User: How does a nanobody grip a surface where leucine, isoleucine and proline lie among charged side chains and exposed backbone? It has to cover the greasy parts without leaving polar groups buried and unpaired. The target is the MTTase N-terminal domain of tRNA-2-methylthio-N(6)-dimethylallyladenosine synthase from Carboxydothermus hydrogenoformans.

Target sequence: KSYYIITHGCQMNVHDSETIAGILESMGFVPSPEEKTADLIIINTCSVRETAENKVFTKIGELKKLKRENPDLVIGVGGCIPQQEKVAKRLLERFPHLDFIFGTHNLPELPKILERVFE

Starting nanobody (VHH): QVQLQESGGGLVQPGGSLRLSCAASGFTFSKHNMYWVRQAPEKGLEWVSTIGRGGVNIYYKDSVKGRFTVSRDNAKNTLYLQMNSLKPEDAAQYYCATYDVSEDDREYRGQGTQVTVSS

Reply: Every structure and binding outcome here comes from computation, not measurement. Each variant is compared with the reference, the best design so far. All changes are in the binder, and numbering runs sequentially along each chain rather than following an antibody scheme.

User: Is the variant with asparagine 57 to glutamine, in CDR2, a stronger binder?

Reply: No, it is predicted to be much weaker. Asn57 rests against the target's Leu92 and Ile101 and hydrogen-bonds to the Ile101 backbone. With glutamine, no reliable bound arrangement emerges. The amide is the same, so the extra methylene probably spoils a close fit.

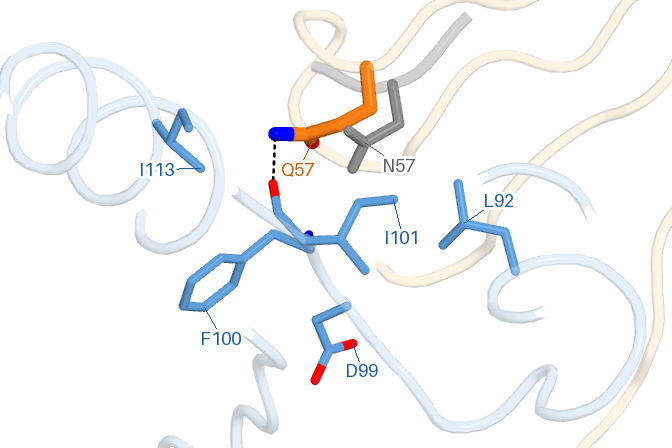
Asparagine 57 to glutamine near target Leu92 and Ile101, with the old side chain gray, the new one orange and target residues blue. Throughout, dashed lines are the polar contacts of just the one model drawn; only those that persist from model to model count as bonds in the text.

User: Where does asparagine 33 to phenylalanine, in CDR1, stand against the reference?

Reply: Far behind in predicted binding. Asn33 hydrogen-bonds to the backbone of target Leu98. A phenyl ring cannot make that bond and needs more room, which may be why this variant has no convincing placement.

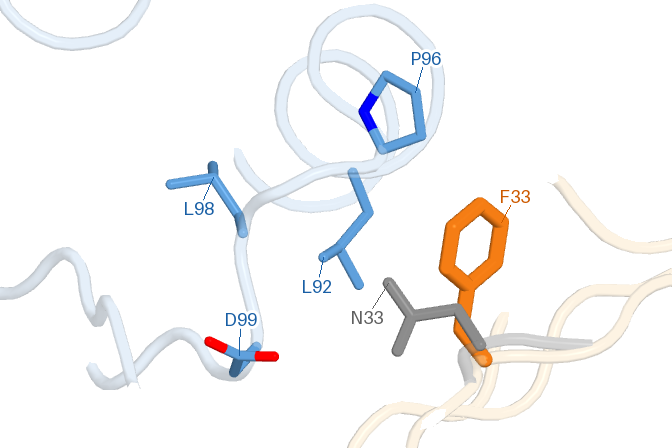
Asparagine 33 to phenylalanine, laid onto the earlier design's pose beside target Pro96 and Leu98.

User: Tell me plainly whether glycine 54 to isoleucine, in CDR2, helps or harms.

Reply: It harms predicted binding. Gly54 only grazes target Arg116, and the variant's position on the target is uncertain. A branched side chain may crowd this spot or restrict a bend that glycine allows.

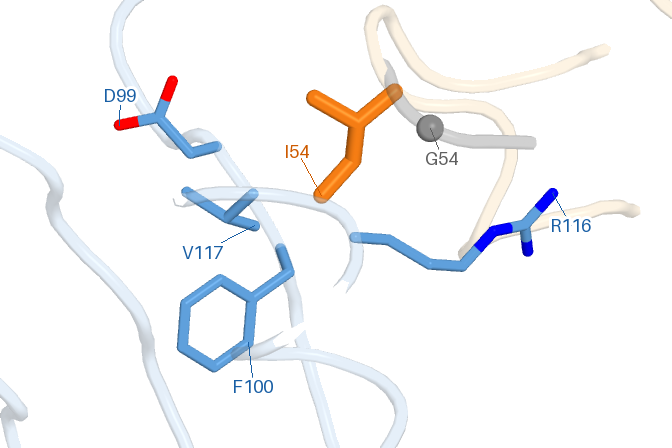
Glycine 54 to isoleucine, with target Phe100, Arg116 and Val117.

User: What is the expected outcome of serine 102 to valine together with glutamate 103 to arginine, in CDR3?

Reply: Probably improved binding, and both changes enter the reference. Ser102 only brushes target Arg68, whereas Val102 settles against target Pro71, a natural nonpolar partner. Position 103 has no lasting contact before or after, and binder Asp105 loses its packing against target Pro96. The valine contact is a plausible cause, but it cannot be separated from the charge reversal at 103.

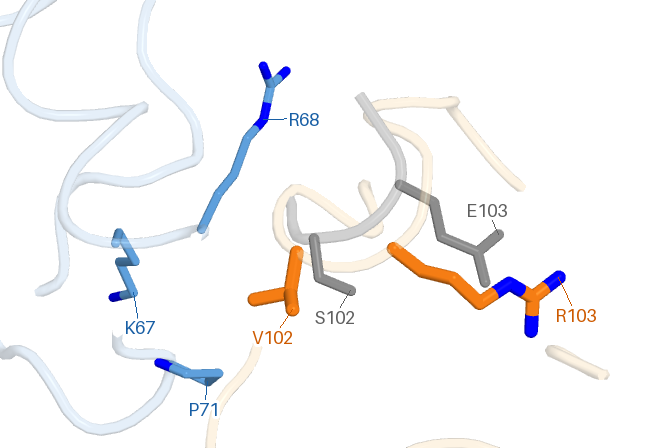
Serine 102 to valine and glutamate 103 to arginine, with target Lys67, Arg68 and Pro71.

User: On this new reference, should I prioritize asparagine 57 to glutamine?

Reply: No, predicted binding falls sharply again. Asn57 still meets target Leu92 and bonds to the Ile101 backbone, while the glutamine variant cannot be placed reliably. The altered CDR3 does not compensate.

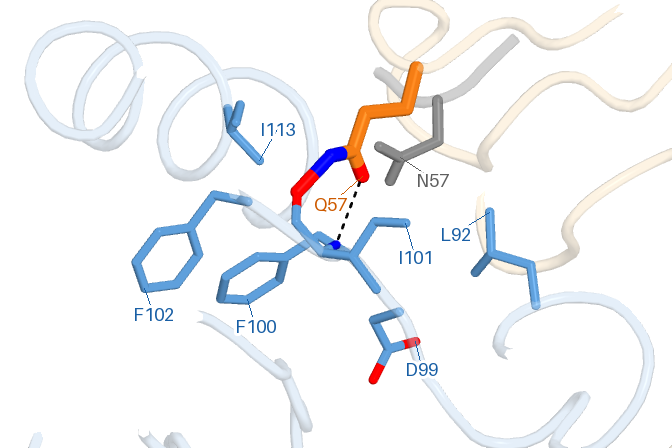
Asparagine 57 to glutamine, with target Leu92, Ile101 and Phe102.

User: Does glycine 54 to glutamate make a stronger binder?

Reply: No, a much weaker one in the prediction. In place of glycine's light touch, Glu54 lies against target Ile113 and makes a backbone hydrogen bond with Arg116, but binder Val56 loses its packing against that arginine. That loss, and the cost of putting a carboxylate beside a hydrophobic residue, may outweigh the new contacts.

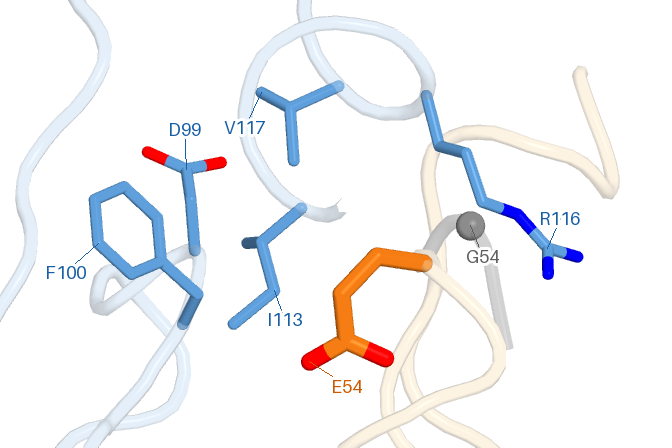
Glycine 54 to glutamate, with target Ile113, Arg116 and Val117.

User: Where does isoleucine 58 to lysine, in CDR2, stand?

Reply: Far behind the reference, as modelled. Neither residue touches the target steadily, but binder Asn57 loses contact with target Leu92 while binder Thr50 gains it. This suggests an indirect effect, with Ile58 helping to position its loop.

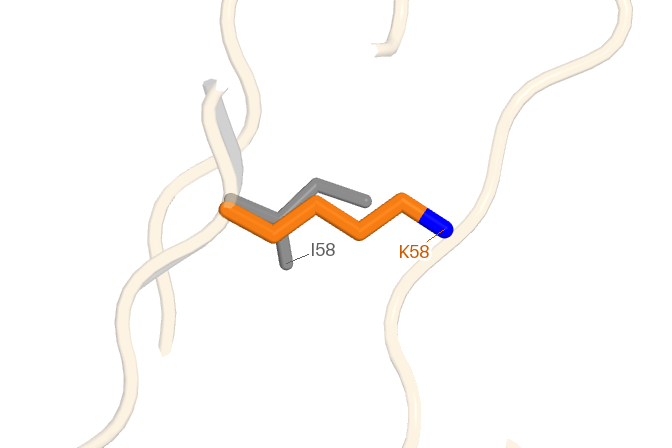
Isoleucine 58 to lysine, with no target residue close enough to draw.

User: Does pairing valine 56 to isoleucine with asparagine 57 to glutamine help or harm?

Reply: It harms predicted binding greatly. Ile56 keeps valine's contacts with target Ile113 and Arg116. Gln57 keeps the packing and backbone bond at target Ile101 but gives up Leu92, and binder Val101 loses a backbone hydrogen bond with target Arg68. Glutamine alone is already very damaging, so this pair says little about isoleucine.

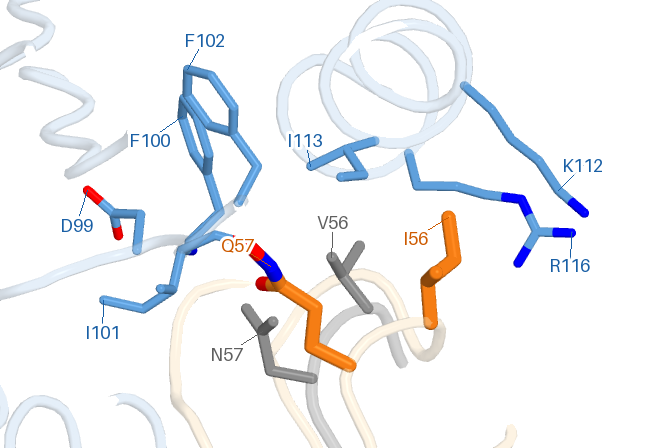
Valine 56 to isoleucine and asparagine 57 to glutamine, with target Ile101, Ile113 and Arg116.

User: What should I expect from asparagine 33 to phenylalanine on the current reference?

Reply: Probably much diminished binding. Once more, the change removes the amide that bonds to the backbone of target Leu98, and no dependable complex emerges. Seeing this in both backgrounds supports a need for a small polar side chain.

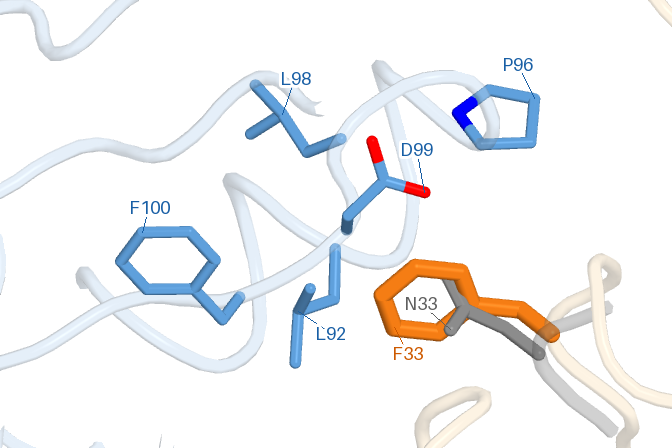
Asparagine 33 to phenylalanine, with target Pro96, Leu98 and Asp99.

User: Should I prioritize glycine 54 to aspartate?

Reply: No, computed binding drops steeply. Asp54 only skims target Phe100, Ile113, Arg116 and Val117. Meanwhile binder Val56 comes away from target Arg116, and binder Asn57 from target Leu92. The shorter acid seems to unsettle its neighbours without gaining a firm hold itself.

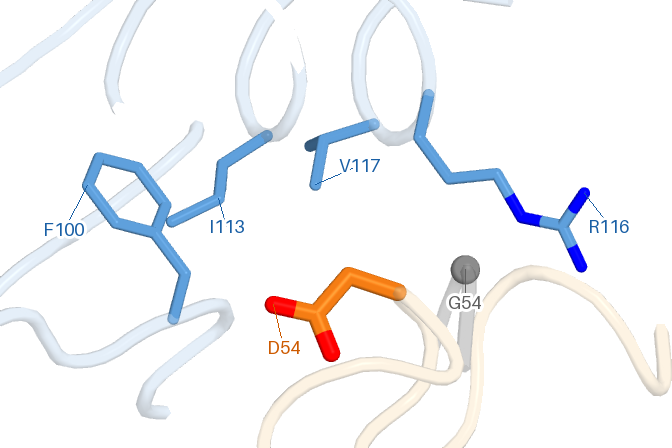
Glycine 54 to aspartate, with target Phe100, Ile113, Arg116 and Val117.

User: Is the variant with glycine 54 to asparagine and tyrosine 59 to tryptophan, both in CDR2, stronger?

Reply: No, it is predicted to be far weaker. In the reference, Tyr59 lies along a target helix, against Glu85, Ala88, Lys89 and Leu92. The variant has no trustworthy bound structure. Losing glycine could be enough, given the other changes at 54, so the larger ring's own effect is unknown.

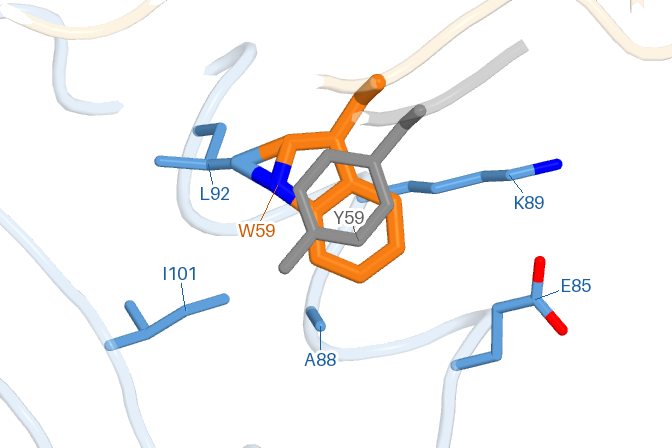
Tyrosine 59 to tryptophan, with target Glu85, Ala88, Lys89 and Leu92.

User: Where does serine 30 to arginine, in CDR1, stand?

Reply: Ahead in predicted binding, so it becomes the reference. Ser30 has no steady partner, while the longer arginine just reaches target Glu119. Attraction between opposite charges may explain the gain, though the contact is slight. The improvement comes despite binder Val101 losing its backbone hydrogen bond with target Arg68.

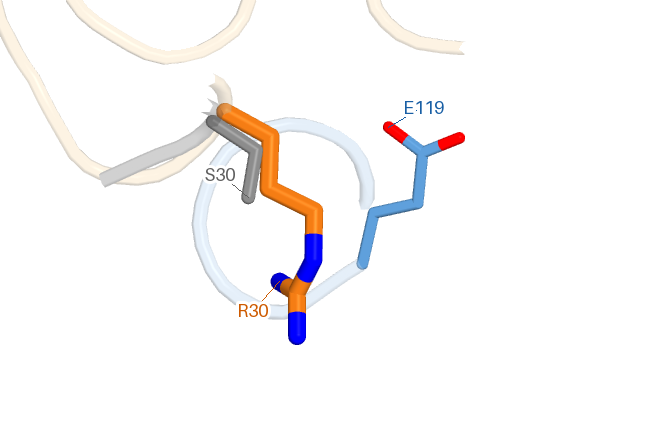
Serine 30 to arginine, with target Glu119.

User: Does valine 56 to isoleucine help or harm by itself?

Reply: It harms modelled binding. Ile56 keeps the contacts with target Ile113 and Arg116 and adds Val117, but binder Arg53 stops packing against that same valine. The extra carbon appears to compete with a neighbour for surface already covered.

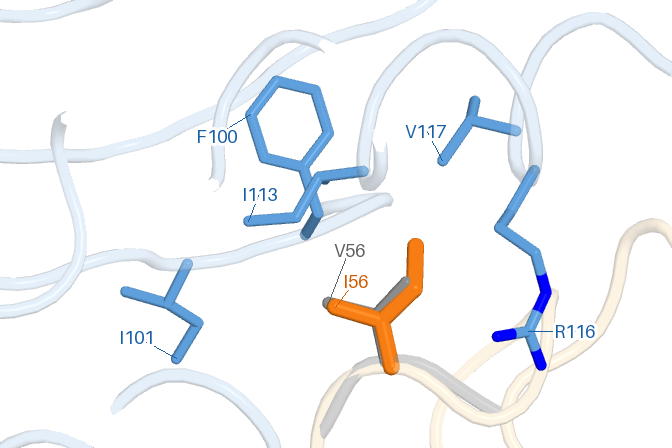
Valine 56 to isoleucine, with target Ile113, Arg116 and Val117.

User: What is the expected outcome of isoleucine 58 to threonine?

Reply: Probably a large loss of binding. Ile58 makes no steady target contact, yet the threonine variant cannot be placed with confidence. Threonine keeps the branching but is smaller and polar. Together with the lysine result, this suggests that hydrophobic bulk here supports the binder's own structure.

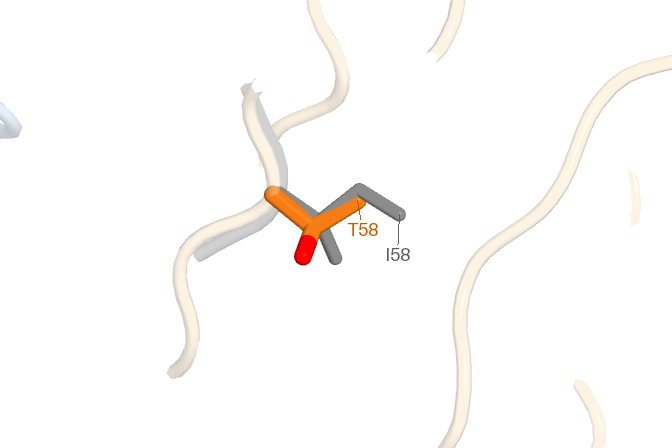
Isoleucine 58 to threonine, with no target residue near enough to show.

User: Should I prioritize valine 101 to glutamate, in CDR3?

Reply: No, predicted binding falls a long way. Glu101 sits against target Pro96 and His97 as valine does, while binder Asn57 loses target Leu92. The local contacts do not explain the drop, but partly burying a charge where valine sits is probably costly.

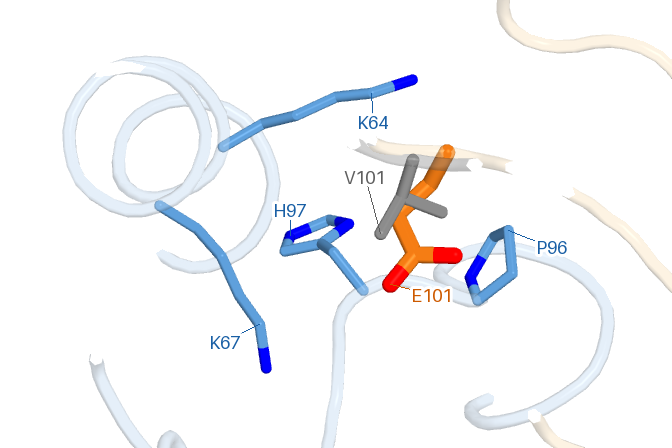
Valine 101 to glutamate, with target Lys64, Lys67, Pro96 and His97.

User: Is the tyrosine 59 to isoleucine variant a stronger binder?

Reply: No, it is predicted to bind about as well, and the reference keeps tyrosine. Ile59 holds on to target Lys89 and Leu92 but no longer reaches Glu85 or Ala88. Nonpolar contact with the leucine and the lysine's carbon chain may be what matters most here.

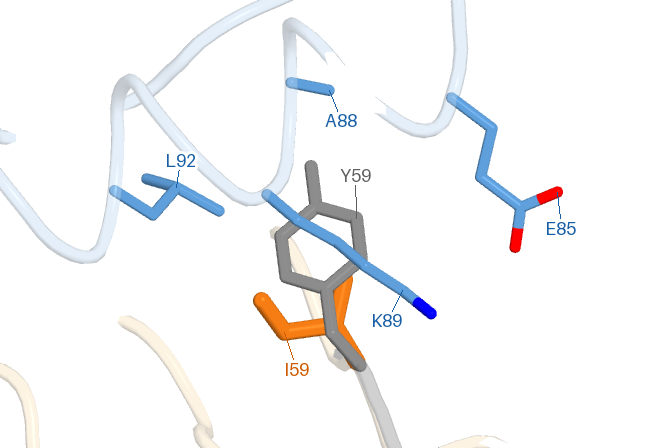
Tyrosine 59 to isoleucine, with target Glu85, Ala88, Lys89 and Leu92.

User: Where does glycine 54 to serine stand?

Reply: Behind the reference, by prediction. In this background Gly54 makes a backbone hydrogen bond with target Arg116, and serine keeps it, so the contacts offer no explanation. That even a small side chain costs something suggests tight space or a backbone shape suited to glycine.

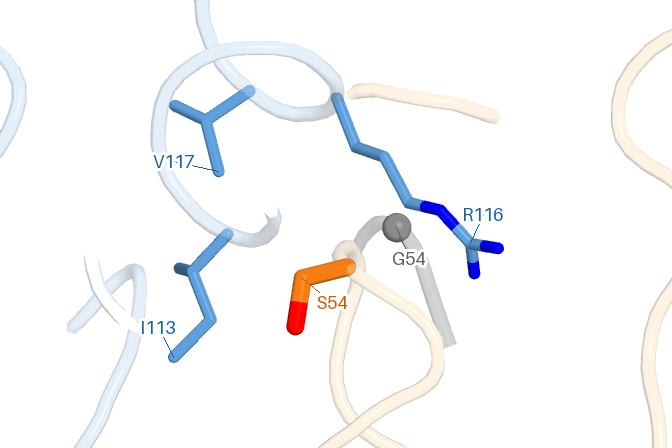
Glycine 54 to serine, with target Ile113, Arg116 and Val117.

User: Tell me plainly whether tyrosine 99 to histidine, in CDR3, helps or harms.

Reply: It helps predicted binding and is carried forward. Both rings rest against target Pro96, so the contacts do not reveal why. The smaller ring may simply fit more comfortably.

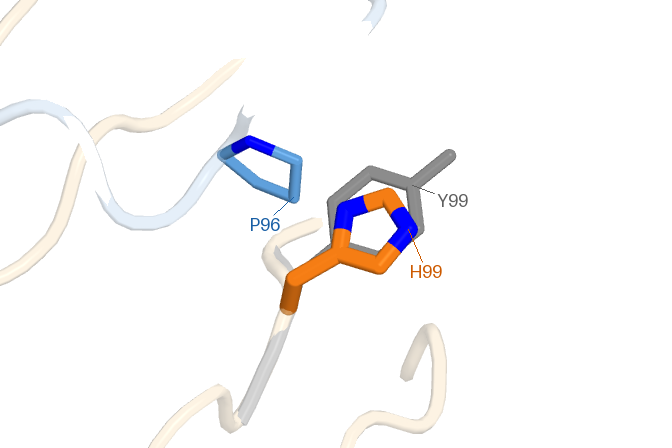
Tyrosine 99 to histidine, with target Pro96.

User: Which design comes out best overall?

Reply: The one combining serine 30 to arginine, tyrosine 99 to histidine, serine 102 to valine and glutamate 103 to arginine. It is predicted to bind far better than the start, and its interface is modelled with confidence.

Final sequence: QVQLQESGGGLVQPGGSLRLSCAASGFTFRKHNMYWVRQAPEKGLEWVSTIGRGGVNIYYKDSVKGRFTVSRDNAKNTLYLQMNSLKPEDAAQYYCATHDVVRDDREYRGQGTQVTVSS

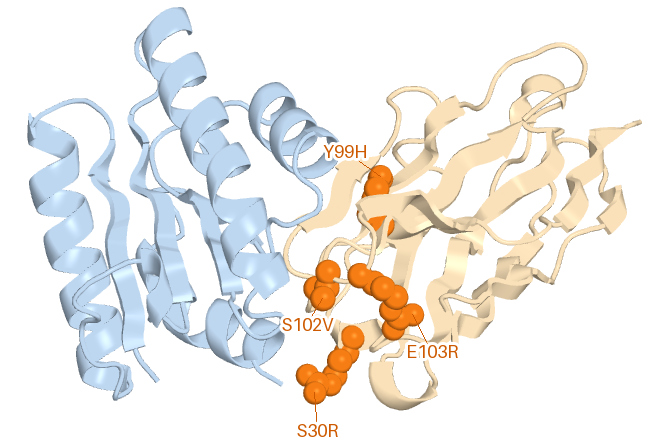
The whole final complex, with the target pale blue, the binder pale orange and the side chains that differ from the start as orange spheres.

User: What does this target want from a binder?

Reply: The predictions favor short amides that bond to its exposed backbone. In the final design, binder Asn33 bonds to target Pro96 and Leu98, and binder Asn57 to target Ile101.

Around those bonds, they favor closely sized packing groups. Binder Val56 meets target Ile113 and Arg116, while tyrosine or isoleucine at 59 covers target Lys89 and Leu92. In CDR3, His99 and Val101 share target Pro96, and Val102 covers target Pro71, although its benefit is seen only together with binder Arg103.

Complementary charges complete the modelled interface. The binder's Lys31, Arg53, Lys65 and Asp105 form salt bridges with the target's Asp72, Asp99, Glu85 and Lys64 respectively, though no variant tests them. Arginine is favored at binder position 30, where it ends up hydrogen-bonded to the backbone of target Glu119.

The predictions also favor keeping the binder's Gly54 and Ile58, which probably shape CDR2. They argue against an aromatic ring at 33, any of the side chains tried at 54, extra bulk at 56, a longer amide at 57, a polar or charged residue at 58, and an acid at 101.